The target is NERD domain-containing protein, with the sequence: MFKKILSLFKSQPELANQITASASSLPSTAPIPTRMVRSRRKTKSDGDWTRQPEEPTTAQQLHGLPGEYKVLNDLLVANTKSRSGYSSIDHVVIGPRGIFVIETRNLTTGEIRGGRREANWTVSSSRIKMYNPLMQHRGHVEAIQAHLGDYKRVRLVSIVTFTNRCRISVDPAVRYVNSDELIIYDHELVETILRKTERLETEVPETLYKEQDIQAIYNLLAAVNSTDPQIRAEHMEKAKGIK

We start from a 69-residue minibinder: MISGFILTDEEMEEYLENAEDVGDVFILQRDDLWIVVPEEEFDEVIEETGGNDDDARVELVRRVRRRQR

The two are predicted to dock like this:
């Protein structure tokens, strides 16, 4: 497999050097230790993750949230706008001031560039593109919102994470908690949720959120999560192109 | 055009280190796998699925796997 892939995309050594050189730039405002170890994360399922056992998954990191936060993992919720009928969502965090809808991306290298309003982002080269992950994630956030019933006015915050093995060089407008759509490194997840909650407290002087509302939203979303193994298997087969 | 590929995380890392002189491509992540398709094919499929990126991604995965049978 590697030989076939390399033969199709074999290029000058300069590209490999450019990619590694670009990975040295970190945001100047991030107080990240210089000894940060590259890590691989377990994907969202019960798959094999033996490559990087020492780094916590995003699901494990979310256990560090204060007790008033409620977490749902690995959701499959109905979505009438999707041909599959469902949206798969890695994490939903229900906090005192808003709901965080979270997707993790497992890009292991490269430099991600793009603007909030650009449909196509690039990875290391202008010739390697991906769809803007925030635009893609909006459909998932909308699916969650559609299930909120009486809570549909609750603030929804979209988060897409990448590993620290790549470099995020996207529009600063989506890198910080003044935005409701955020691109962050996966290890920043809990800090980002806490800082965004603090920001929301200053922006909304009165909250409709009580502890009973957090629990009600949790119960509501847990109830709409499809746990039927047949439905999940069918959704997985369609997503993988097995029909 | 170039057929699409399905890569593991390790294979994607090597691909990104060496992908200078190929045609324009899109990369998409699905669970533990990466799908690499020609840009023209992505553009075609996104239009056919009415601009729905989840539906486009599902269709692209189906096309790539069908070619590898």
């Amino acid at each position: 497999m590697f030989k076939k892939i390399l033969s199709l995309f074999k290029s000058q050594p300069e590209l490999a050097n450019q990619i590694t050189a670009s990975a040295s730039s970190l945001p100047s405002t991030a107080p990240i230790p210089t000894r940060m170890v590259r890590s691989r994360r377990k994907t969202k399922s019960d798959g094999d993750w033996t490559r990087q056992p020492e780094e916590p998954t995003t699901a494990q990191q979310l256990h560090g949230l204060p007790g008033e936060y409620k977490v749902l993992n690995d959701l499959l919720v109905a979505n009438t706008k999707s041909r599959s009928g469902y949206s798969s969502i890695d994490h939903v965090v229900i906090g005192p001031r808003g709901i965080f809808v979270i997707e993790t991306r497992n890009l292991t290298t490269g430099e991600i560039r793009g603007g909030r309003r650009e449909a196509n982002w690039t990875v290391s080269s202008s010739r390697i593109k991906m769809y803007n992950p925030l635009m893609q994630h909006r459909g998932h956030v909308e699916a969650i919102q559609a299930h909120l019933g009486d809570y549909k006015r609750v603030r929804l915050v979209s988060i897409v994470t990448f590993t620290n093995r790549c470099r995020i060089s996207v529009d600063p407008a989506v890198r910080y908690v003044n935005s409701d759509e955020l691109i962050i490194y996966d290890h920043e997840l809990v800090e980002t949720i806490l800082r965004k909650t603090e920001r929301l407290e200053t922006e909304v002087p009165e909250t409709l959120y009580k502890e009973q509302d957090i629990q009600a939203i949790y119960n509501l979303l847990a109830a709409v999560n499809s746990t039927d193994p047949q439905i999940r298997a069918e959704h997985m087969e369609k997503a993988k192109g097995i029909k | 055009m170039i057929s699409g590929f399905i890569l593991t995380d390790e294979e994607m890392e090597e691909y990104l280190e060496n992908a200078e002189d190929v045609g324009d491509v899109f990369i998409l992540q699905r669970d533990d796998l990466w799908i690499v398709v020609p840009e023209e094919e992505f553009d075609e499929v996104i239009e056919e699925t009415g601009g729905n990126d989840d539906d486009a991604r599902v269709e692209l995965v189906r096309r790539v796997r069908r070619r590898q049978r």

Every structure and outcome here is a computer prediction, and none has been measured.

## Step 1: I46F

We begin with I46F, in the binder's second helix, and the design ranks far better. The isoleucine has no stable contact with the target, whereas phenylalanine reaches target Tyr131. The pose also adjusts, letting binder Asp54 hydrogen-bond to target Gln136. Plausibly, the larger ring closes a gap and gives the tyrosine an aromatic partner. This becomes the running best.

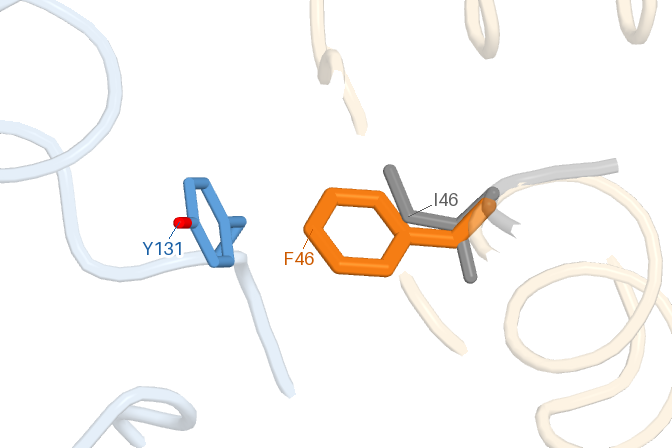
I46F beside target Tyr131, with the old side chain in gray, the new one in orange and the target in blue. Throughout, dashed lines are the polar contacts of just the one model drawn; a bond that most other predictions lack is treated as absent in the text.

## Step 2: R65L

R65L, in the third helix, makes a far poorer predicted binder. The arginine hydrogen-bonds to the backbone of target Lys240 and rests against target Gly241. Leucine's side chain cannot donate that bond and finds no lasting partner, so this end of the helix probably loses an anchor. We keep the arginine.

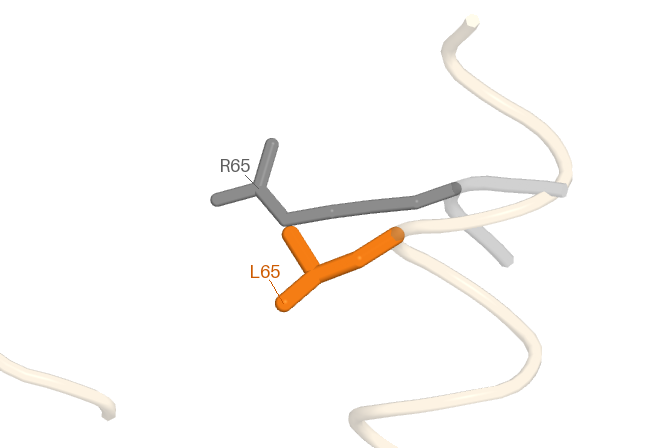
R65L, with the old binder laid onto the new pose and no target residue near enough to draw.

## Step 3: I6E and L7M

With I6E and L7M in the first strand, the design ranks much worse. Neither position holds a target contact before or after, yet the binder shifts, and its Arg30 and Leu33 leave target Ala239 and Lys240. Putting a charge in place of a hydrophobic side chain might disturb the binder's own fold, but we cannot separate the mutations. Both are dropped.

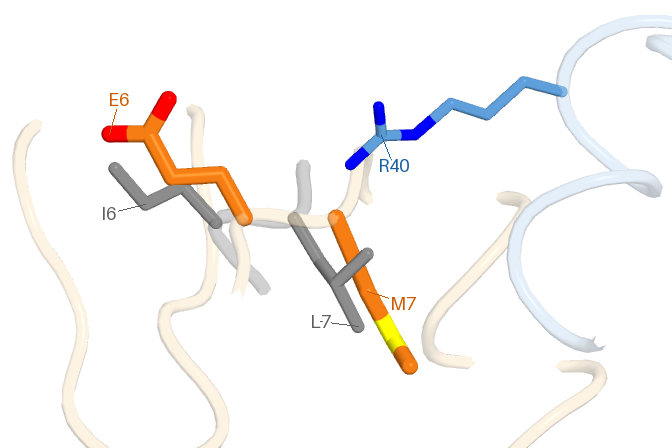
I6E and L7M with target Arg40, the old binder overlaid on the new pose.

## Step 4: L16Y

Next comes L16Y, in the first helix, which ranks far worse than the running best. Leucine nestles among target Leu107, Thr109, Val123 and Ile128. Tyrosine loses Leu107 while keeping the others, and the pose moves. This largely nonpolar patch seems to suit a compact aliphatic side chain better than a long ring tipped with a hydroxyl. Leucine stays.

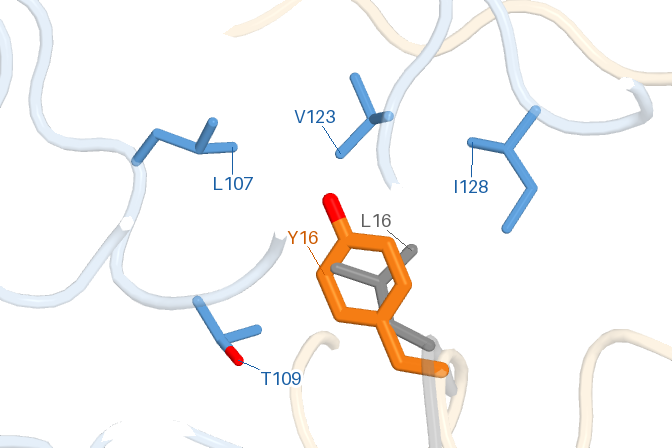
L16Y among target Leu107, Thr109, Val123 and Ile128, with the binders superimposed.

## Step 5: Q68V

Q68V, in the binder's tail, gives a much poorer predicted binder. Neither side chain settles against the target. Elsewhere, binder Glu48 and Thr49 let go of target Arg83 as the pose shifts, but the local contacts do not tell us why. The running best is unchanged.

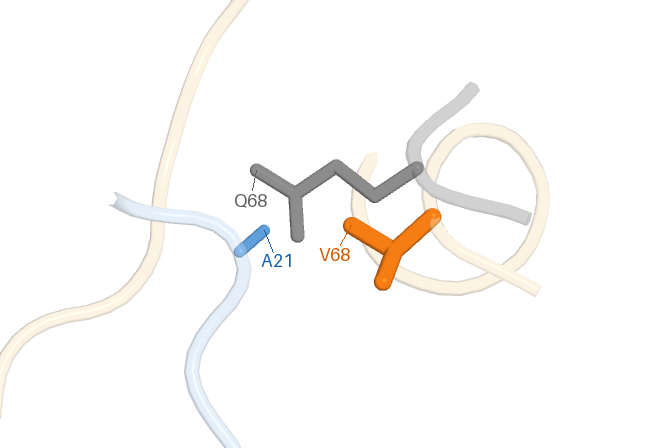
Q68V with target Ala21, the old binder laid onto the new pose.

## Step 6: D21T and F46A

Pairing D21T in the first helix with F46A in the second, the design ranks far worse. Binder Asp21 only grazes target Arg127, and threonine has no stable contact. Alanine at position 46 gives up the packing against target Tyr131. That fits the value of the ring in step 1, although D21T may share the blame. Neither is kept.

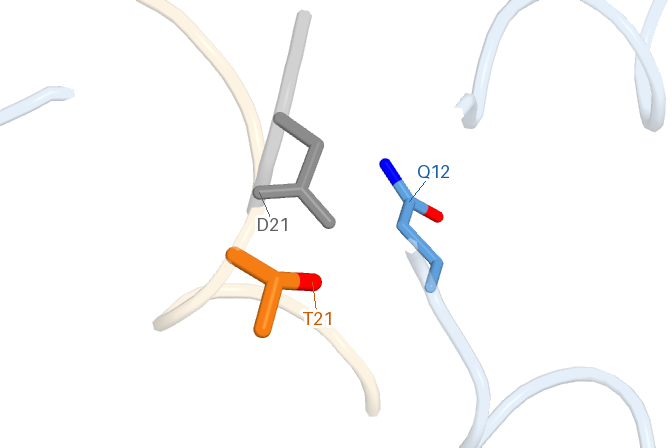
D21T with target Gln12, the old and new binders superimposed.

## Step 7: F26D and I27W

F26D and I27W, neighbours in the second strand, yield a far poorer predicted binder. In the running best, Phe26 lies against target Asn120, Lys129 and Met130. Binder Ile27 meets target Val123, Ile128 and Met130, and pairs its backbone with target Lys129. The mutant cannot be placed reliably, so we have no new contacts to read. Losing a ring and adding bulk next door could each upset the strand pairing, and we discard both.

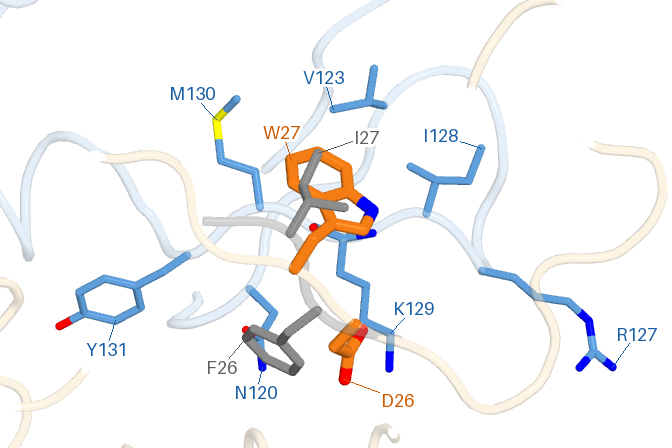
F26D and I27W with target Asn120, Val123 and Arg127 through Tyr131.

## Step 8: I27L and D55N

Now take I27L with D55N, in the third helix: this pair ranks much worse. Binder Ile27 belongs to the paired strand, while Asp55 hydrogen-bonds to target Ser82 and the backbone of target Arg83. Again, no trustworthy pose emerges afterward. Altered branching on the strand or the loss of negative charge beside an arginine could be responsible. We keep the original residues.

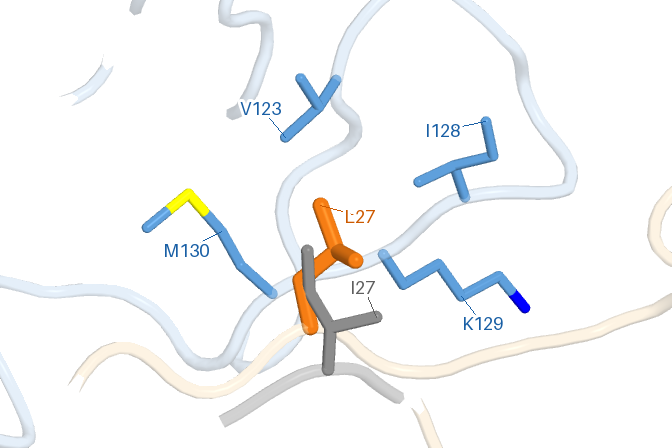
I27L with target Val123, Ile128, Lys129 and Met130.

## Step 9: D9Y

D9Y, early in the first helix, ranks about the same. The aspartate only brushes target Asn106 and Thr108, and tyrosine makes fuller contact with Thr108. Meanwhile, binder Arg65 slips away from target Gly241, so gains and losses may cancel. The mutation is not carried forward.

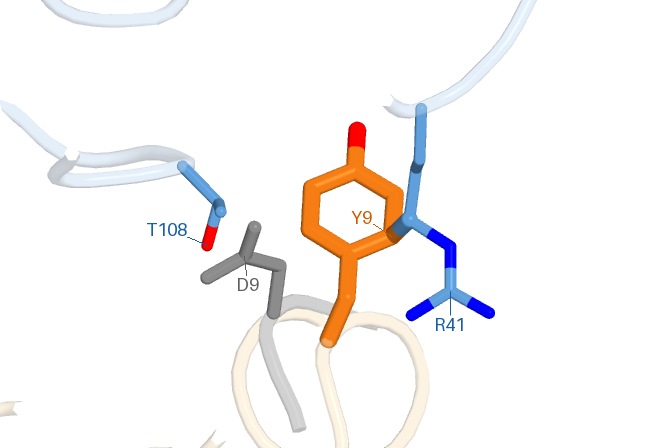
D9Y with target Arg41 and Thr108, the old binder overlaid on the new pose.

## Step 10: T8L and V25L

T8L, in a loop, and V25L, in the second strand, together rank far worse. Position 8 has no regular target partner either way. Binder Val25 forms backbone hydrogen bonds with target Arg127 and Lys129 and leans on Ile128. In a different pose, leucine lacks those bonds and instead meets target Asn120, Lys129, Met130 and Tyr131. The lost pairing is a likely cost, though neither mutation is tested alone. Both are set aside.

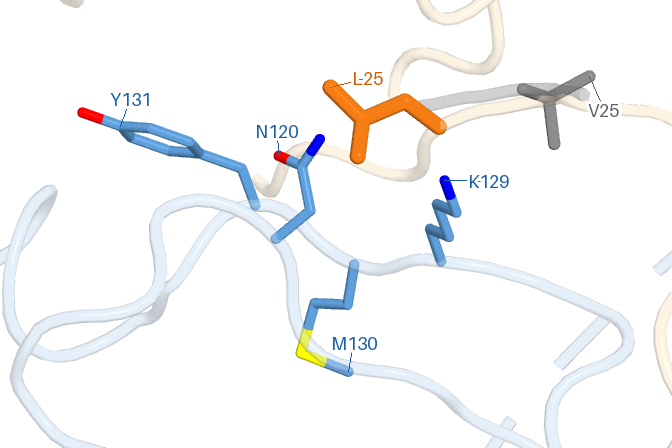
V25L with target Asn120, Lys129, Met130 and Tyr131, the binders superimposed.

## Step 11: R67Y and Q68N

At the end of the third helix and just beyond it, R67Y and Q68N make a much poorer predicted binder. Neither original residue engages the target consistently. Tyrosine now reaches target Gln18, asparagine remains free, and the pose shifts. These contacts leave the drop unexplained, and the running best stands.

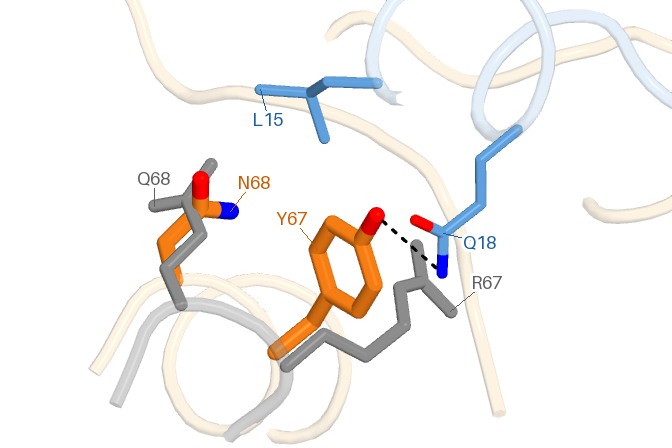
R67Y and Q68N with target Leu15 and Gln18, the old binder laid onto the new pose.

## Step 12: Y15V

Back in the first helix, Y15V ranks better. Tyrosine only skims target Ile128, and valine touches target Ile5 and Leu6 just as lightly. But the binder resettles, bringing its Ile2, Asn18 and Ala19 against target Phe9, Leu6 and Ser124, respectively. The smaller side chain may make room for other residues to pack. Y15V joins I46F in the running best.

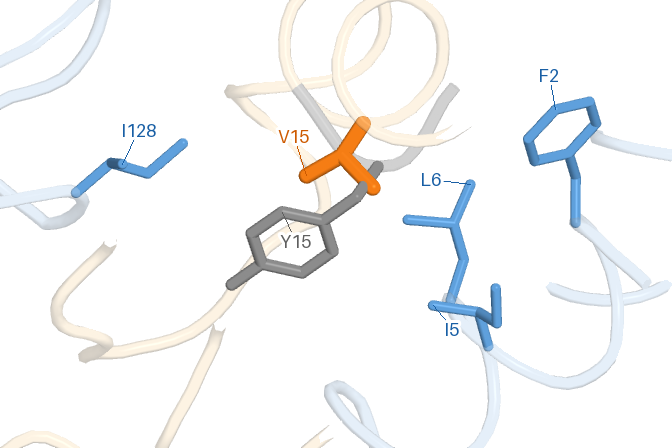
Y15V with target Phe2, Ile5, Leu6 and Ile128.

## Step 13: V22G and D32S

The loop mutations V22G and D32S rank far worse together. Binder Val22 sits against target Phe9 and Ile128, whereas glycine offers only a backbone hydrogen bond to target Arg127. Position 32 goes from no stable contact to a faint one with target Asn106. Lost hydrophobic packing and a floppier loop are plausible causes, though D32S may contribute. We keep neither.

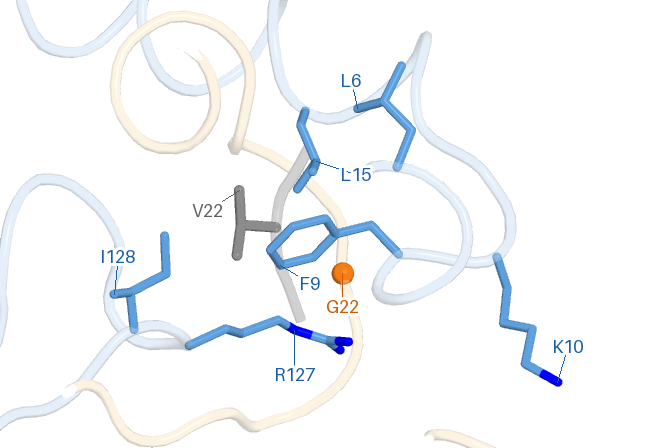
V22G with target Leu6, Phe9, Lys10, Leu15, Arg127 and Ile128.

## Step 14: D53I and R57Q

D53I and R57Q, both in the third helix, give a better predicted binder. Isoleucine meets target Tyr131 and Gln136 as aspartate does, but with a nonpolar surface. Glutamine hydrogen-bonds to target Gln136, where arginine has no steady partner. Binder Asp55 also gains a salt bridge to target Arg83. Uncharged side chains may suit this neutral patch, but the credit belongs to the pair, and both enter the running best.

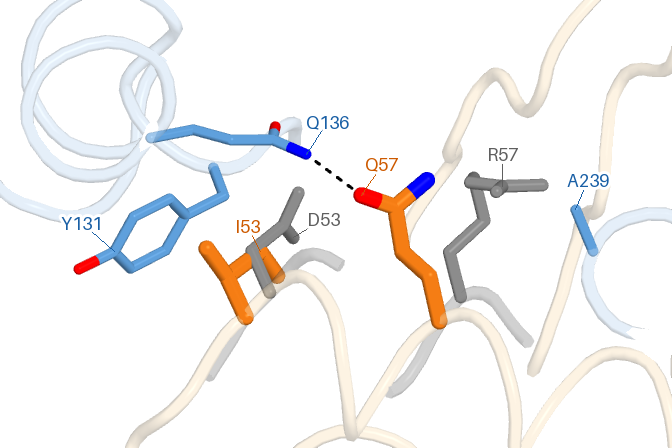
D53I and R57Q with target Tyr131, Gln136 and Ala239.

## Step 15: V25T

With V25T, the ranking hardly moves. Threonine preserves the strand's backbone bonds to target Arg127 and Lys129, while giving up valine's packing against target Phe9 and Ile128. Elsewhere, binder Glu11 gains a salt bridge to target Lys4. The similar branched shape may be enough to maintain the pairing. Valine stays in the running best.

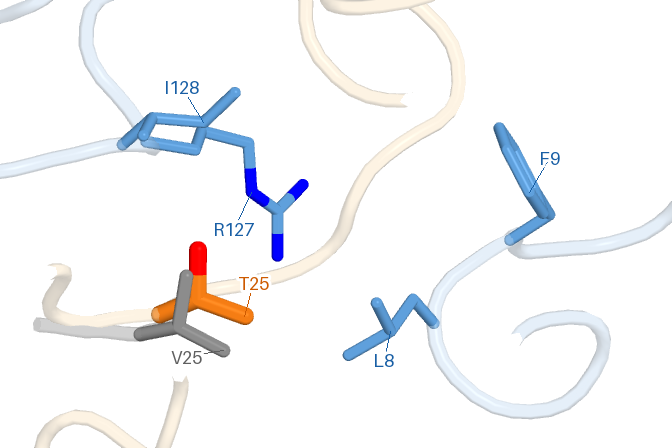
V25T with target Leu8, Phe9, Arg127 and Ile128.

## Step 16: I27V

I27V, along the same strand, ranks roughly level with the running best. Valine retains the backbone bond to target Lys129 and the contact with Ile128, exchanging target Val123 for Met130. A smaller side chain with the same branching appears to be tolerated, but it offers no clear gain, so isoleucine remains.

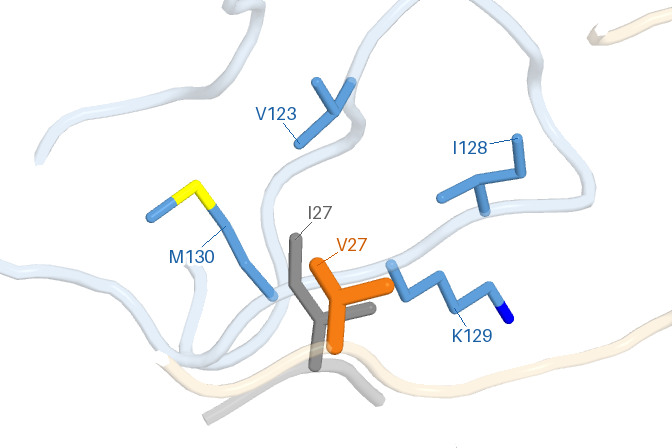
I27V with target Val123, Ile128, Lys129 and Met130.

## What the predictions favor

The best design overall comes from step 14. It carries Y15V, I46F, D53I and R57Q, ranks far better than the start, and has a confidently predicted interface.

Its sequence is: MISGFILTDEEMEEVLENAEDVGDVFILQRDDLWIVVPEEEFDEVFEETGGNIDDAQVELVRRVRRRQR

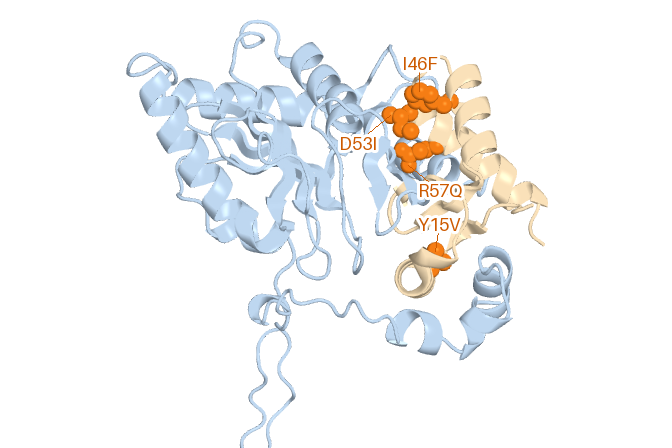
The final complex, with the target in pale blue, the binder in pale orange and the side chains that differ from the start as orange spheres.

So what does this target want? The predictions favor a binder strand whose positions 25 and 27 pair with the backbone of target Arg127 and Lys129. Beta-branched side chains suit it: valine or threonine at 25 and isoleucine or valine at 27, with Phe26 between them. Nearby, binder Leu16 and Val22 cover the hydrophobic surface around target Ile128, and a small valine is preferred to tyrosine at binder position 15.

Target Tyr131 is best served by an aromatic ring at binder position 46, with the uncharged pair Ile53 and Gln57 meeting target Gln136. Polar contacts complete the modelled interface: binder Asp54 with target Gln136 and His140, binder Asp55 with target Arg83, and binder Arg65 with the backbone of target Lys240.

In the binder, the predictions argue against a bulky ring at 16, leucine at 65 and losing the ring at 46. From paired mutations only, they also caution against glycine at 22 and changes that disrupt the strand pairing. Even positions with little target contact, such as 68, should not be assumed free to change.